# Designing a nanobody against an Enterobacterales prophage protein

Target, a prophage protein from Enterobacterales: MDKLTPCEVADVLFNLSRMLEVAQMLICDPEGEDIGYELLGFAQQRAAKAANNIEGVNYARTAA

Starting nanobody, numbered sequentially along its chain: QVQLVESGGGSVQAGGSLRLSCAASGTGFIILVSGWFRQAPGKEREGVAALSNRHGSIYYADSVKGRFTVSLDNAKNTVYLQMNSLKPEDTALYYCAAAIVDEDDDDEDDAVFYWGQGTQVTVSA

All structures and binding effects here come from computation, not experiment.

## 1. Binder positions 54, 59, 109 and 112

Is the variant combining R54→S, Y59→G, D109→F and V112→Y predicted to bind more strongly, more weakly or about the same? Much more weakly, so the starting design remains the lead.

In CDR2, Y59 lies against target L26, D29, E31 and G32 and hydrogen-bonds to D29. Glycine gives up nearly all of this. In CDR3, F109 loses aspartate's contact with target F42, while Y112 stays against target R46. S54 adds a hydrogen bond to target E38. Losing the Y59 ring is a plausible cause, but no mutation is isolated.

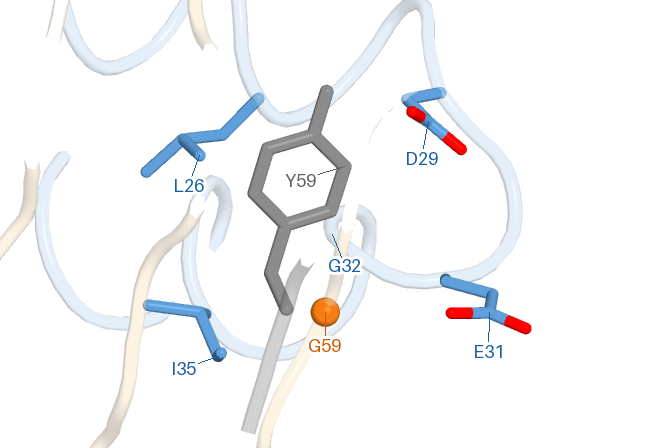
Y59→G beside target L26, D29, E31, G32 and I35, with the old side chain gray, the new one orange and target residues blue. Here and below, any dashes link polar atoms that lie close in one sampled model; the discussion ignores those that don't recur across predictions.

## 2. Binder position 99

What's the predicted binding verdict on A99→G? Strongly unfavorable, and the current lead stands.

This CDR3 alanine touches target F42, whereas glycine makes no lasting contact. Binder V33, D107 and D109 also lose contacts. Removing the methyl group probably both leaves a gap and loosens the loop.

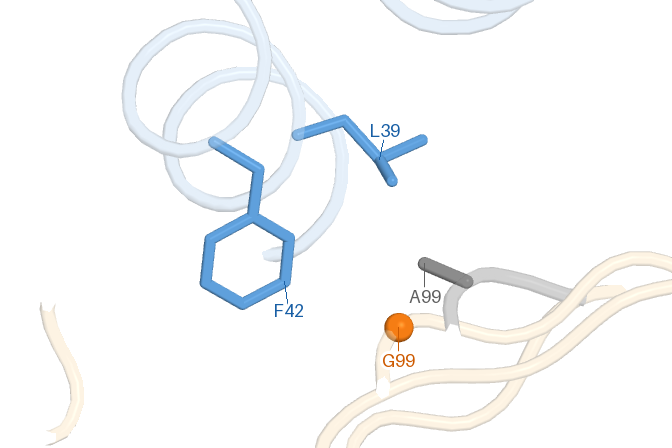
A99→G with target L39 and F42.

## 3. Binder position 111

Does A111→V earn a predicted tag of better, worse or tie? Better, and this variant becomes the current lead.

Both CDR3 residues rest on target F42, but valine offers its ring more nonpolar surface. Binder D109 also trades its F42 contact for a salt bridge with target K49. These gains seem to outweigh the losses, which include hydrogen bonds to target Q45 and R46 and the contact between binder A99 and F42.

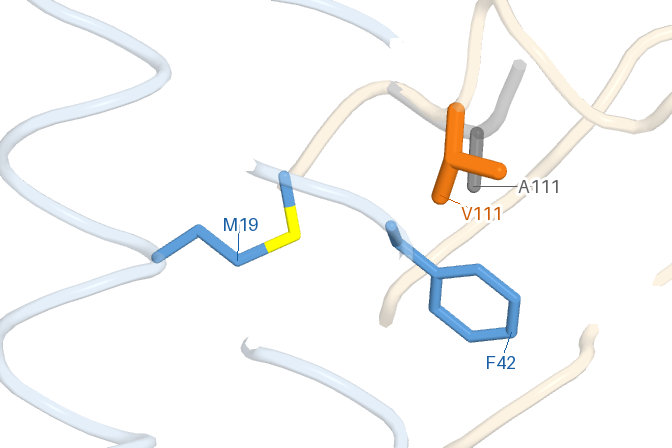
A111→V with target M19 and F42.

## 4. Binder positions 32, 57, 109 and 113

Which bin fits L32→I, S57→V, D109→N and F113→L together: stronger, weaker or unchanged predicted binding? Weaker, so none is kept.

I32 in CDR1 still meets target F42, and V57 in CDR2 still meets target I35. Neutral N109 cannot keep the salt bridge to target K49, although binder D110 picks one up. L113 retains contact with target R18, M19 and V22 and adds L39, but the backbone hydrogen bond to N15 disappears. That bond or the lost aromatic ring could matter, though the effects cannot be separated.

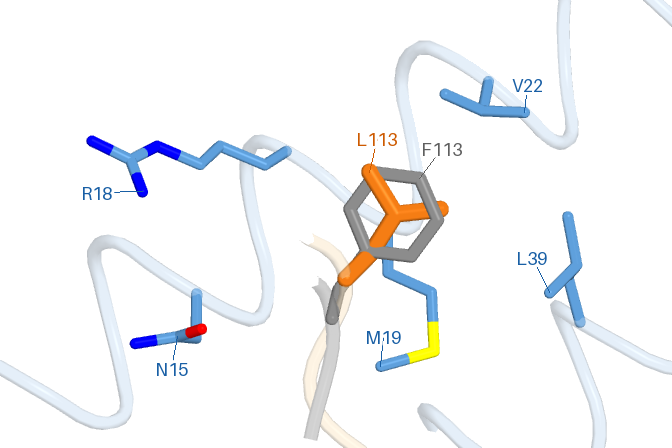
F113→L with target N15, R18, M19, V22 and L39.

## 5. Binder positions 32, 50, 108 and 113

What's the modelled verdict on L32→M, A50→Y, E108→F and F113→Y? Favorable: predicted binding strengthens, and all four enter the current lead.

The clearest change is in CDR2. A50 touches target I35, whereas tyrosine reaches the hydrophobic V22, M25 and L26, taking over V22 and M25 from binder framework residue F37. Binder S57 also gains a hydrogen bond to target D34. M32 and Y113 preserve their predecessors' contacts, and position 108 stays peripheral. Y50 is a tempting explanation, but the credit belongs to the set.

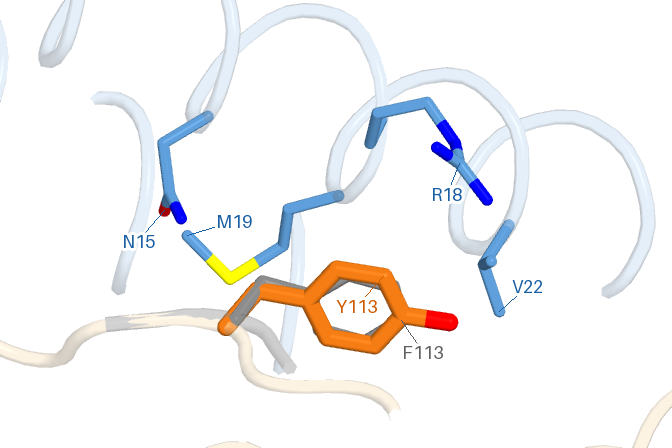
F113→Y with target N15, R18, M19 and V22.

## 6. Binder position 54

Better, worse or tie: how is R54→K predicted to fare? It ties, leaving the current lead in place.

This CDR2 arginine only grazes target E38 and F42, and lysine only grazes E38. Keeping the positive charge at such a marginal position seems to matter little, even though nearby binder H55 and S57 lose some contact.

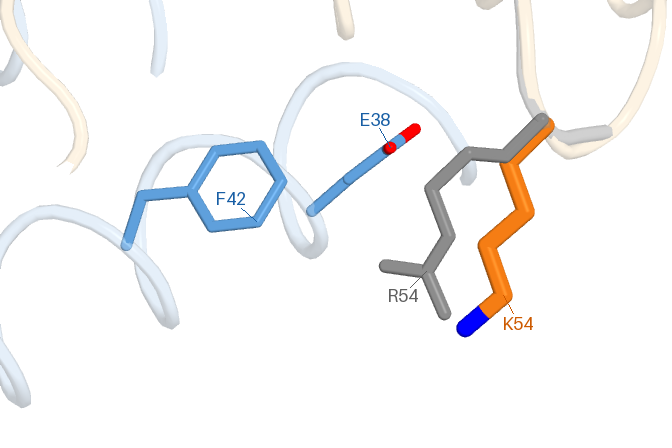
R54→K with target E38 and F42.

## 7. Binder position 112

Does V112→Y belong under stronger, weaker or unchanged predicted binding? Weaker, so valine stays.

Valine in CDR3 leans on target R46. Tyrosine keeps that contact, adds a hydrogen bond to R46 and reaches target N15, while binder H55 and S57 lose some contact across the interface. The contacts do not clearly explain the result, a reminder that extra hydrogen bonds guarantee nothing.

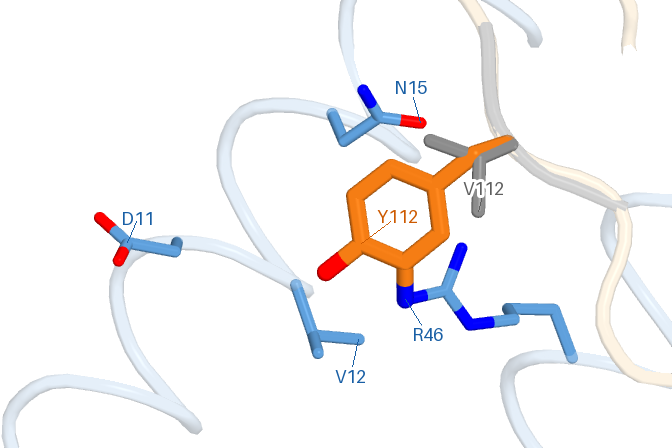
V112→Y with target D11, V12, N15 and R46.

## 8. Binder position 113

How does the predicted verdict fall on Y113→Q? Strongly unfavorable, and tyrosine is retained.

Glutamine preserves the backbone hydrogen bond to target N15 and the contacts with R18 and M19, but loses V22. Binder S57 and Y59 also lose hold of target D34 and M25, respectively. A flexible polar amide is probably a poor substitute for a broad ring on this largely nonpolar patch.

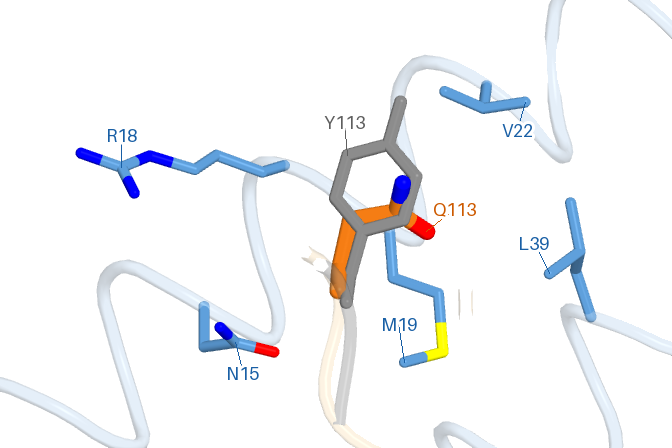
Y113→Q with target N15, R18, M19, V22 and L39.

## 9. Binder position 55

Which predicted tag suits H55→R: better, worse or tie? Tie, and the current lead is unchanged.

This CDR2 histidine hydrogen-bonds to target D34 and touches E38. Arginine forms salt bridges with both and hydrogen-bonds to the D34 backbone. The charges match well, but the pairing may only repay the cost of shedding water and ordering a long side chain.

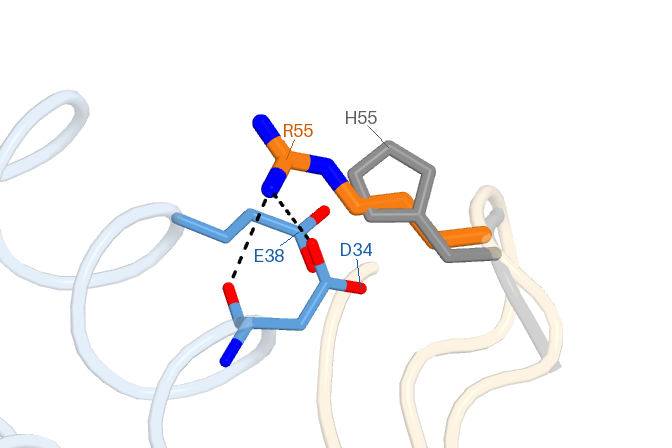
H55→R with target D34 and E38.

## 10. Binder position 111

Is V111→I expected to make a stronger binder, a weaker one or no difference? A weaker one, so valine is kept.

Isoleucine sits on target F42 just as valine does. Binder A99 regains contact with F42, but binder D107 loses a backbone hydrogen bond to target Q45. Since valine outperforms both alanine and isoleucine, this spot appears to favor an intermediate size.

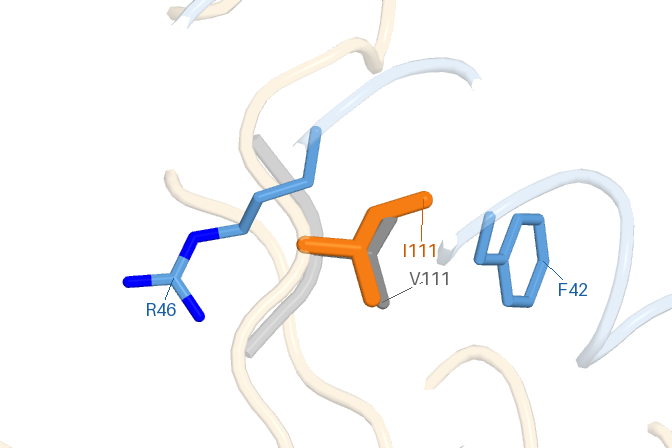
V111→I with target F42 and R46.

## 11. Binder positions 52, 109, 111 and 113

What's the computed verdict on S52→T, D109→E, V111→T and Y113→S? Strongly unfavorable, and all four are dropped.

The variant cannot be placed reliably on the target, so its contacts are unknown. In the lead, S52 hydrogen-bonds to target E38, D109 pairs with K49, V111 meets F42, and Y113 covers R18, M19 and V22. Small polar residues at 111 and 113 could undermine both hydrophobic contacts, though neither mutation is tested alone.

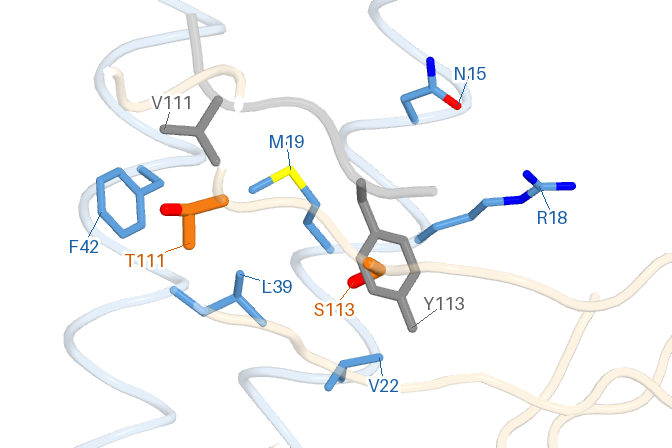
Y113→S and V111→T with target N15, R18, M19, V22, L39 and F42.

## 12. Binder position 55

Do the predictions tag H55→S as better, worse or a tie? A tie, so histidine remains.

Serine gives up histidine's contacts with target D34 and E38 and forms no steady replacement. With arginine and serine both matching histidine, this position appears to contribute little overall.

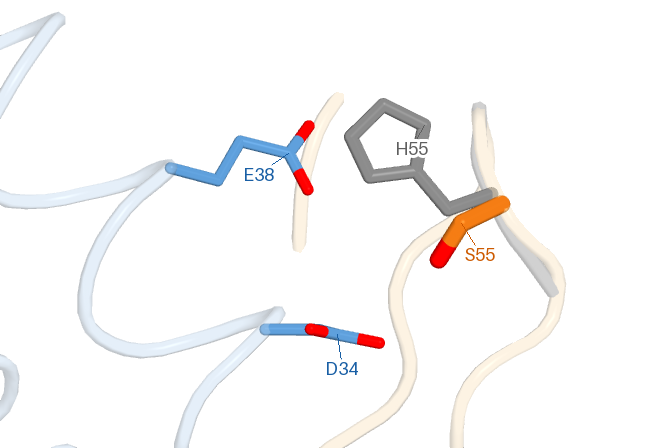
H55→S with target D34 and E38.

## 13. Binder positions 52, 58, 99 and 108

Where do S52→N, I58→E, A99→V and F108→D land together: stronger, weaker or unchanged predicted binding? Far weaker, and the current lead holds.

No trustworthy bound arrangement emerges. Of the original residues, only S52 has a firm contact, its hydrogen bond to target E38. The others merely skim the target. Glutamate at 58 might be repelled by target E31, or valine might crowd position 99, but these are guesses.

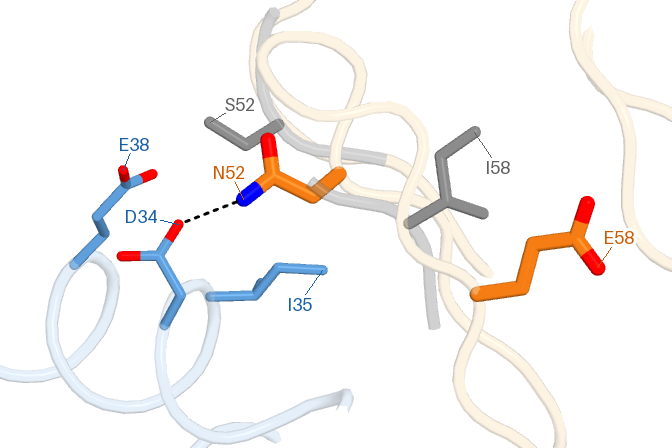
S52→N and I58→E with target D34, I35 and E38.

## 14. Binder positions 57, 107, 111 and 113

What verdict is predicted for S57→K, D107→P, V111→I and Y113→F? Strongly unfavorable, so none carries forward.

K57 replaces serine's hydrogen bond to target D34 with a salt bridge. P107 loses the backbone hydrogen bond to target Q45, and proline may also constrain CDR3. I111 and F113 keep the existing contacts. V111→I is already predicted to weaken binding by itself, and the others may deepen the loss.

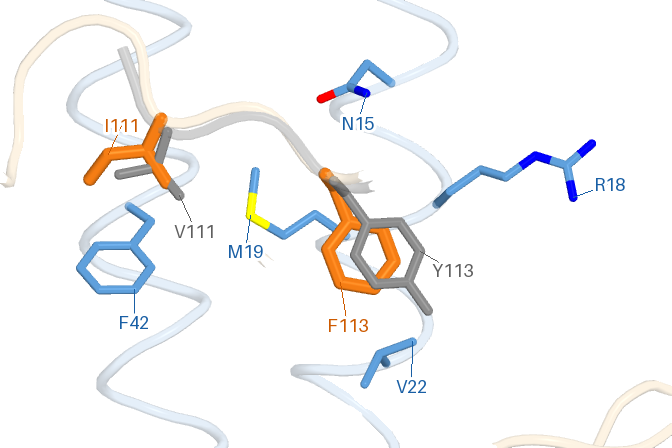
Y113→F and V111→I with target N15, R18, M19, V22 and F42.

## 15. Binder position 108

Is F108→M modelled as better, worse or a tie? A tie, and phenylalanine stays.

Both side chains only brush target F42 and Q45. This CDR3 position seems too peripheral to distinguish one large nonpolar residue from the other.

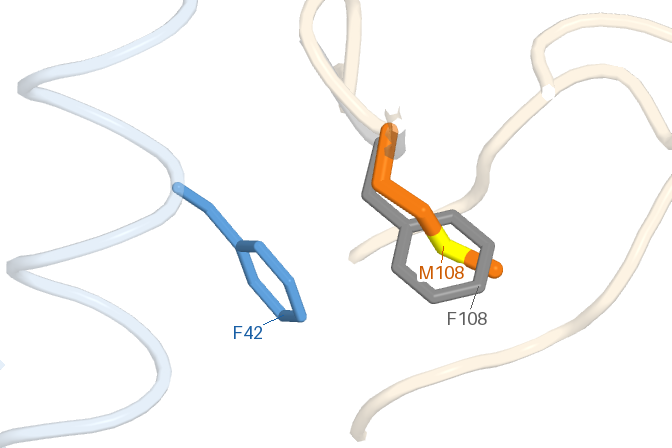
F108→M with target F42.

## 16. Binder positions 51, 99, 107 and 108

Which bin takes L51→Y, A99→G, D107→Y and F108→Y: stronger, weaker or unchanged predicted binding? Much weaker, and the set is discarded.

Y51 in CDR2 and Y108 remain at the fringe, near target I35 and F42 respectively. G99 loses alanine's light touch on target M19 and L39, and Y107 loses the bond to Q45. Binder D109 and V112 also lose contact with target K49 and R46, suggesting a disturbed CDR3. A99→G is a likely contributor, given its effect alone in the starting design.

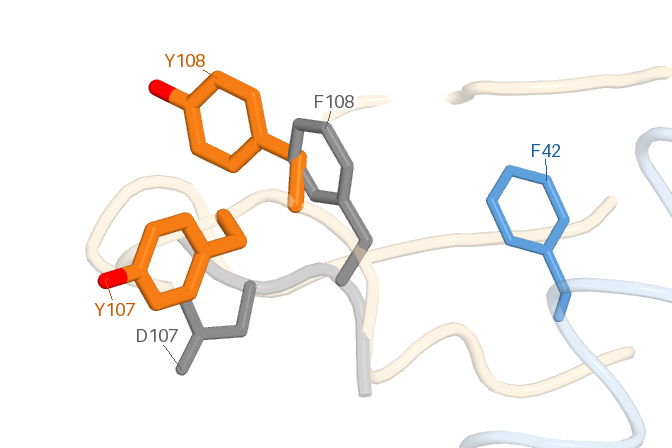
F108→Y and D107→Y with target F42.

## 17. Binder position 113

What's the predicted binding verdict on Y113→H? Strongly unfavorable, so tyrosine stays.

Histidine keeps the backbone hydrogen bond to target N15 and touches M19 and V22, but loses R18. Binder Y50 and S57 also lose links to target M25 and D34, respectively. As with glutamine, the backbone bond is not enough. The patch seems to need a larger, less polar ring.

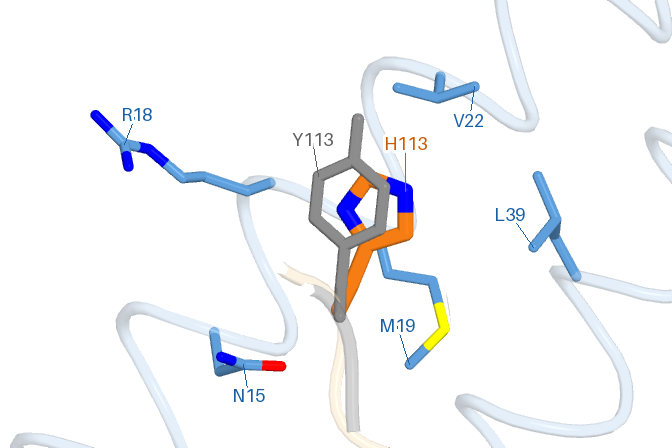
Y113→H with target N15, R18, M19, V22 and L39.

## What this target wants from a binder

The best design is variant 5: QVQLVESGGGSVQAGGSLRLSCAASGTGFIIMVSGWFRQAPGKEREGVAYLSNRHGSIYYADSVKGRFTVSLDNAKNTVYLQMNSLKPEDTALYYCAAAIVDEDDDDFDDVVYYWGQGTQVTVSA

It carries L32→M, A50→Y, E108→F, A111→V and F113→Y. It is predicted to bind far better than the starting nanobody, with a confidently modelled interface.

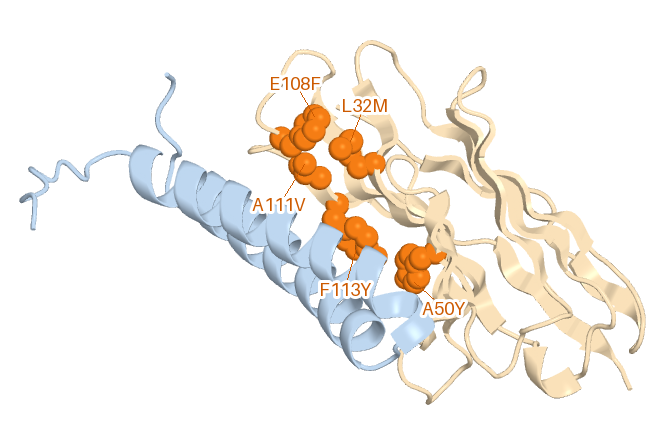
The final complex, with the target pale blue, the binder pale orange and side chains that differ from the start as orange spheres.

The predictions favor covering the nonpolar surfaces of the target's helices with side chains of suitable size. Binder position 113 suits tyrosine or phenylalanine over target R18, M19 and V22, with its backbone bonded to N15. Against target F42, position 111 does best with valine. Alanine is favored over glycine at 99, and valine over tyrosine at 112.

Binder Y50 and Y59 cover the target's M25 and L26 region, V33 meets I35 and L39, and M32 meets F42, although none is tested alone. Polar links complete the modelled interface: binder S52 to target E38, S57 to D34, D107 to Q45, D109 to K49 and D110 to R46, plus framework R45 to E21 and K65 to E31. Positions 54, 55 and 108 tolerate the single substitutions tried.

The predictions argue against glutamine or histidine at 113, glycine at 99, and extra bulk at 111 or 112. They favor preserving a close hydrophobic fit over simply adding salt bridges or hydrogen bonds.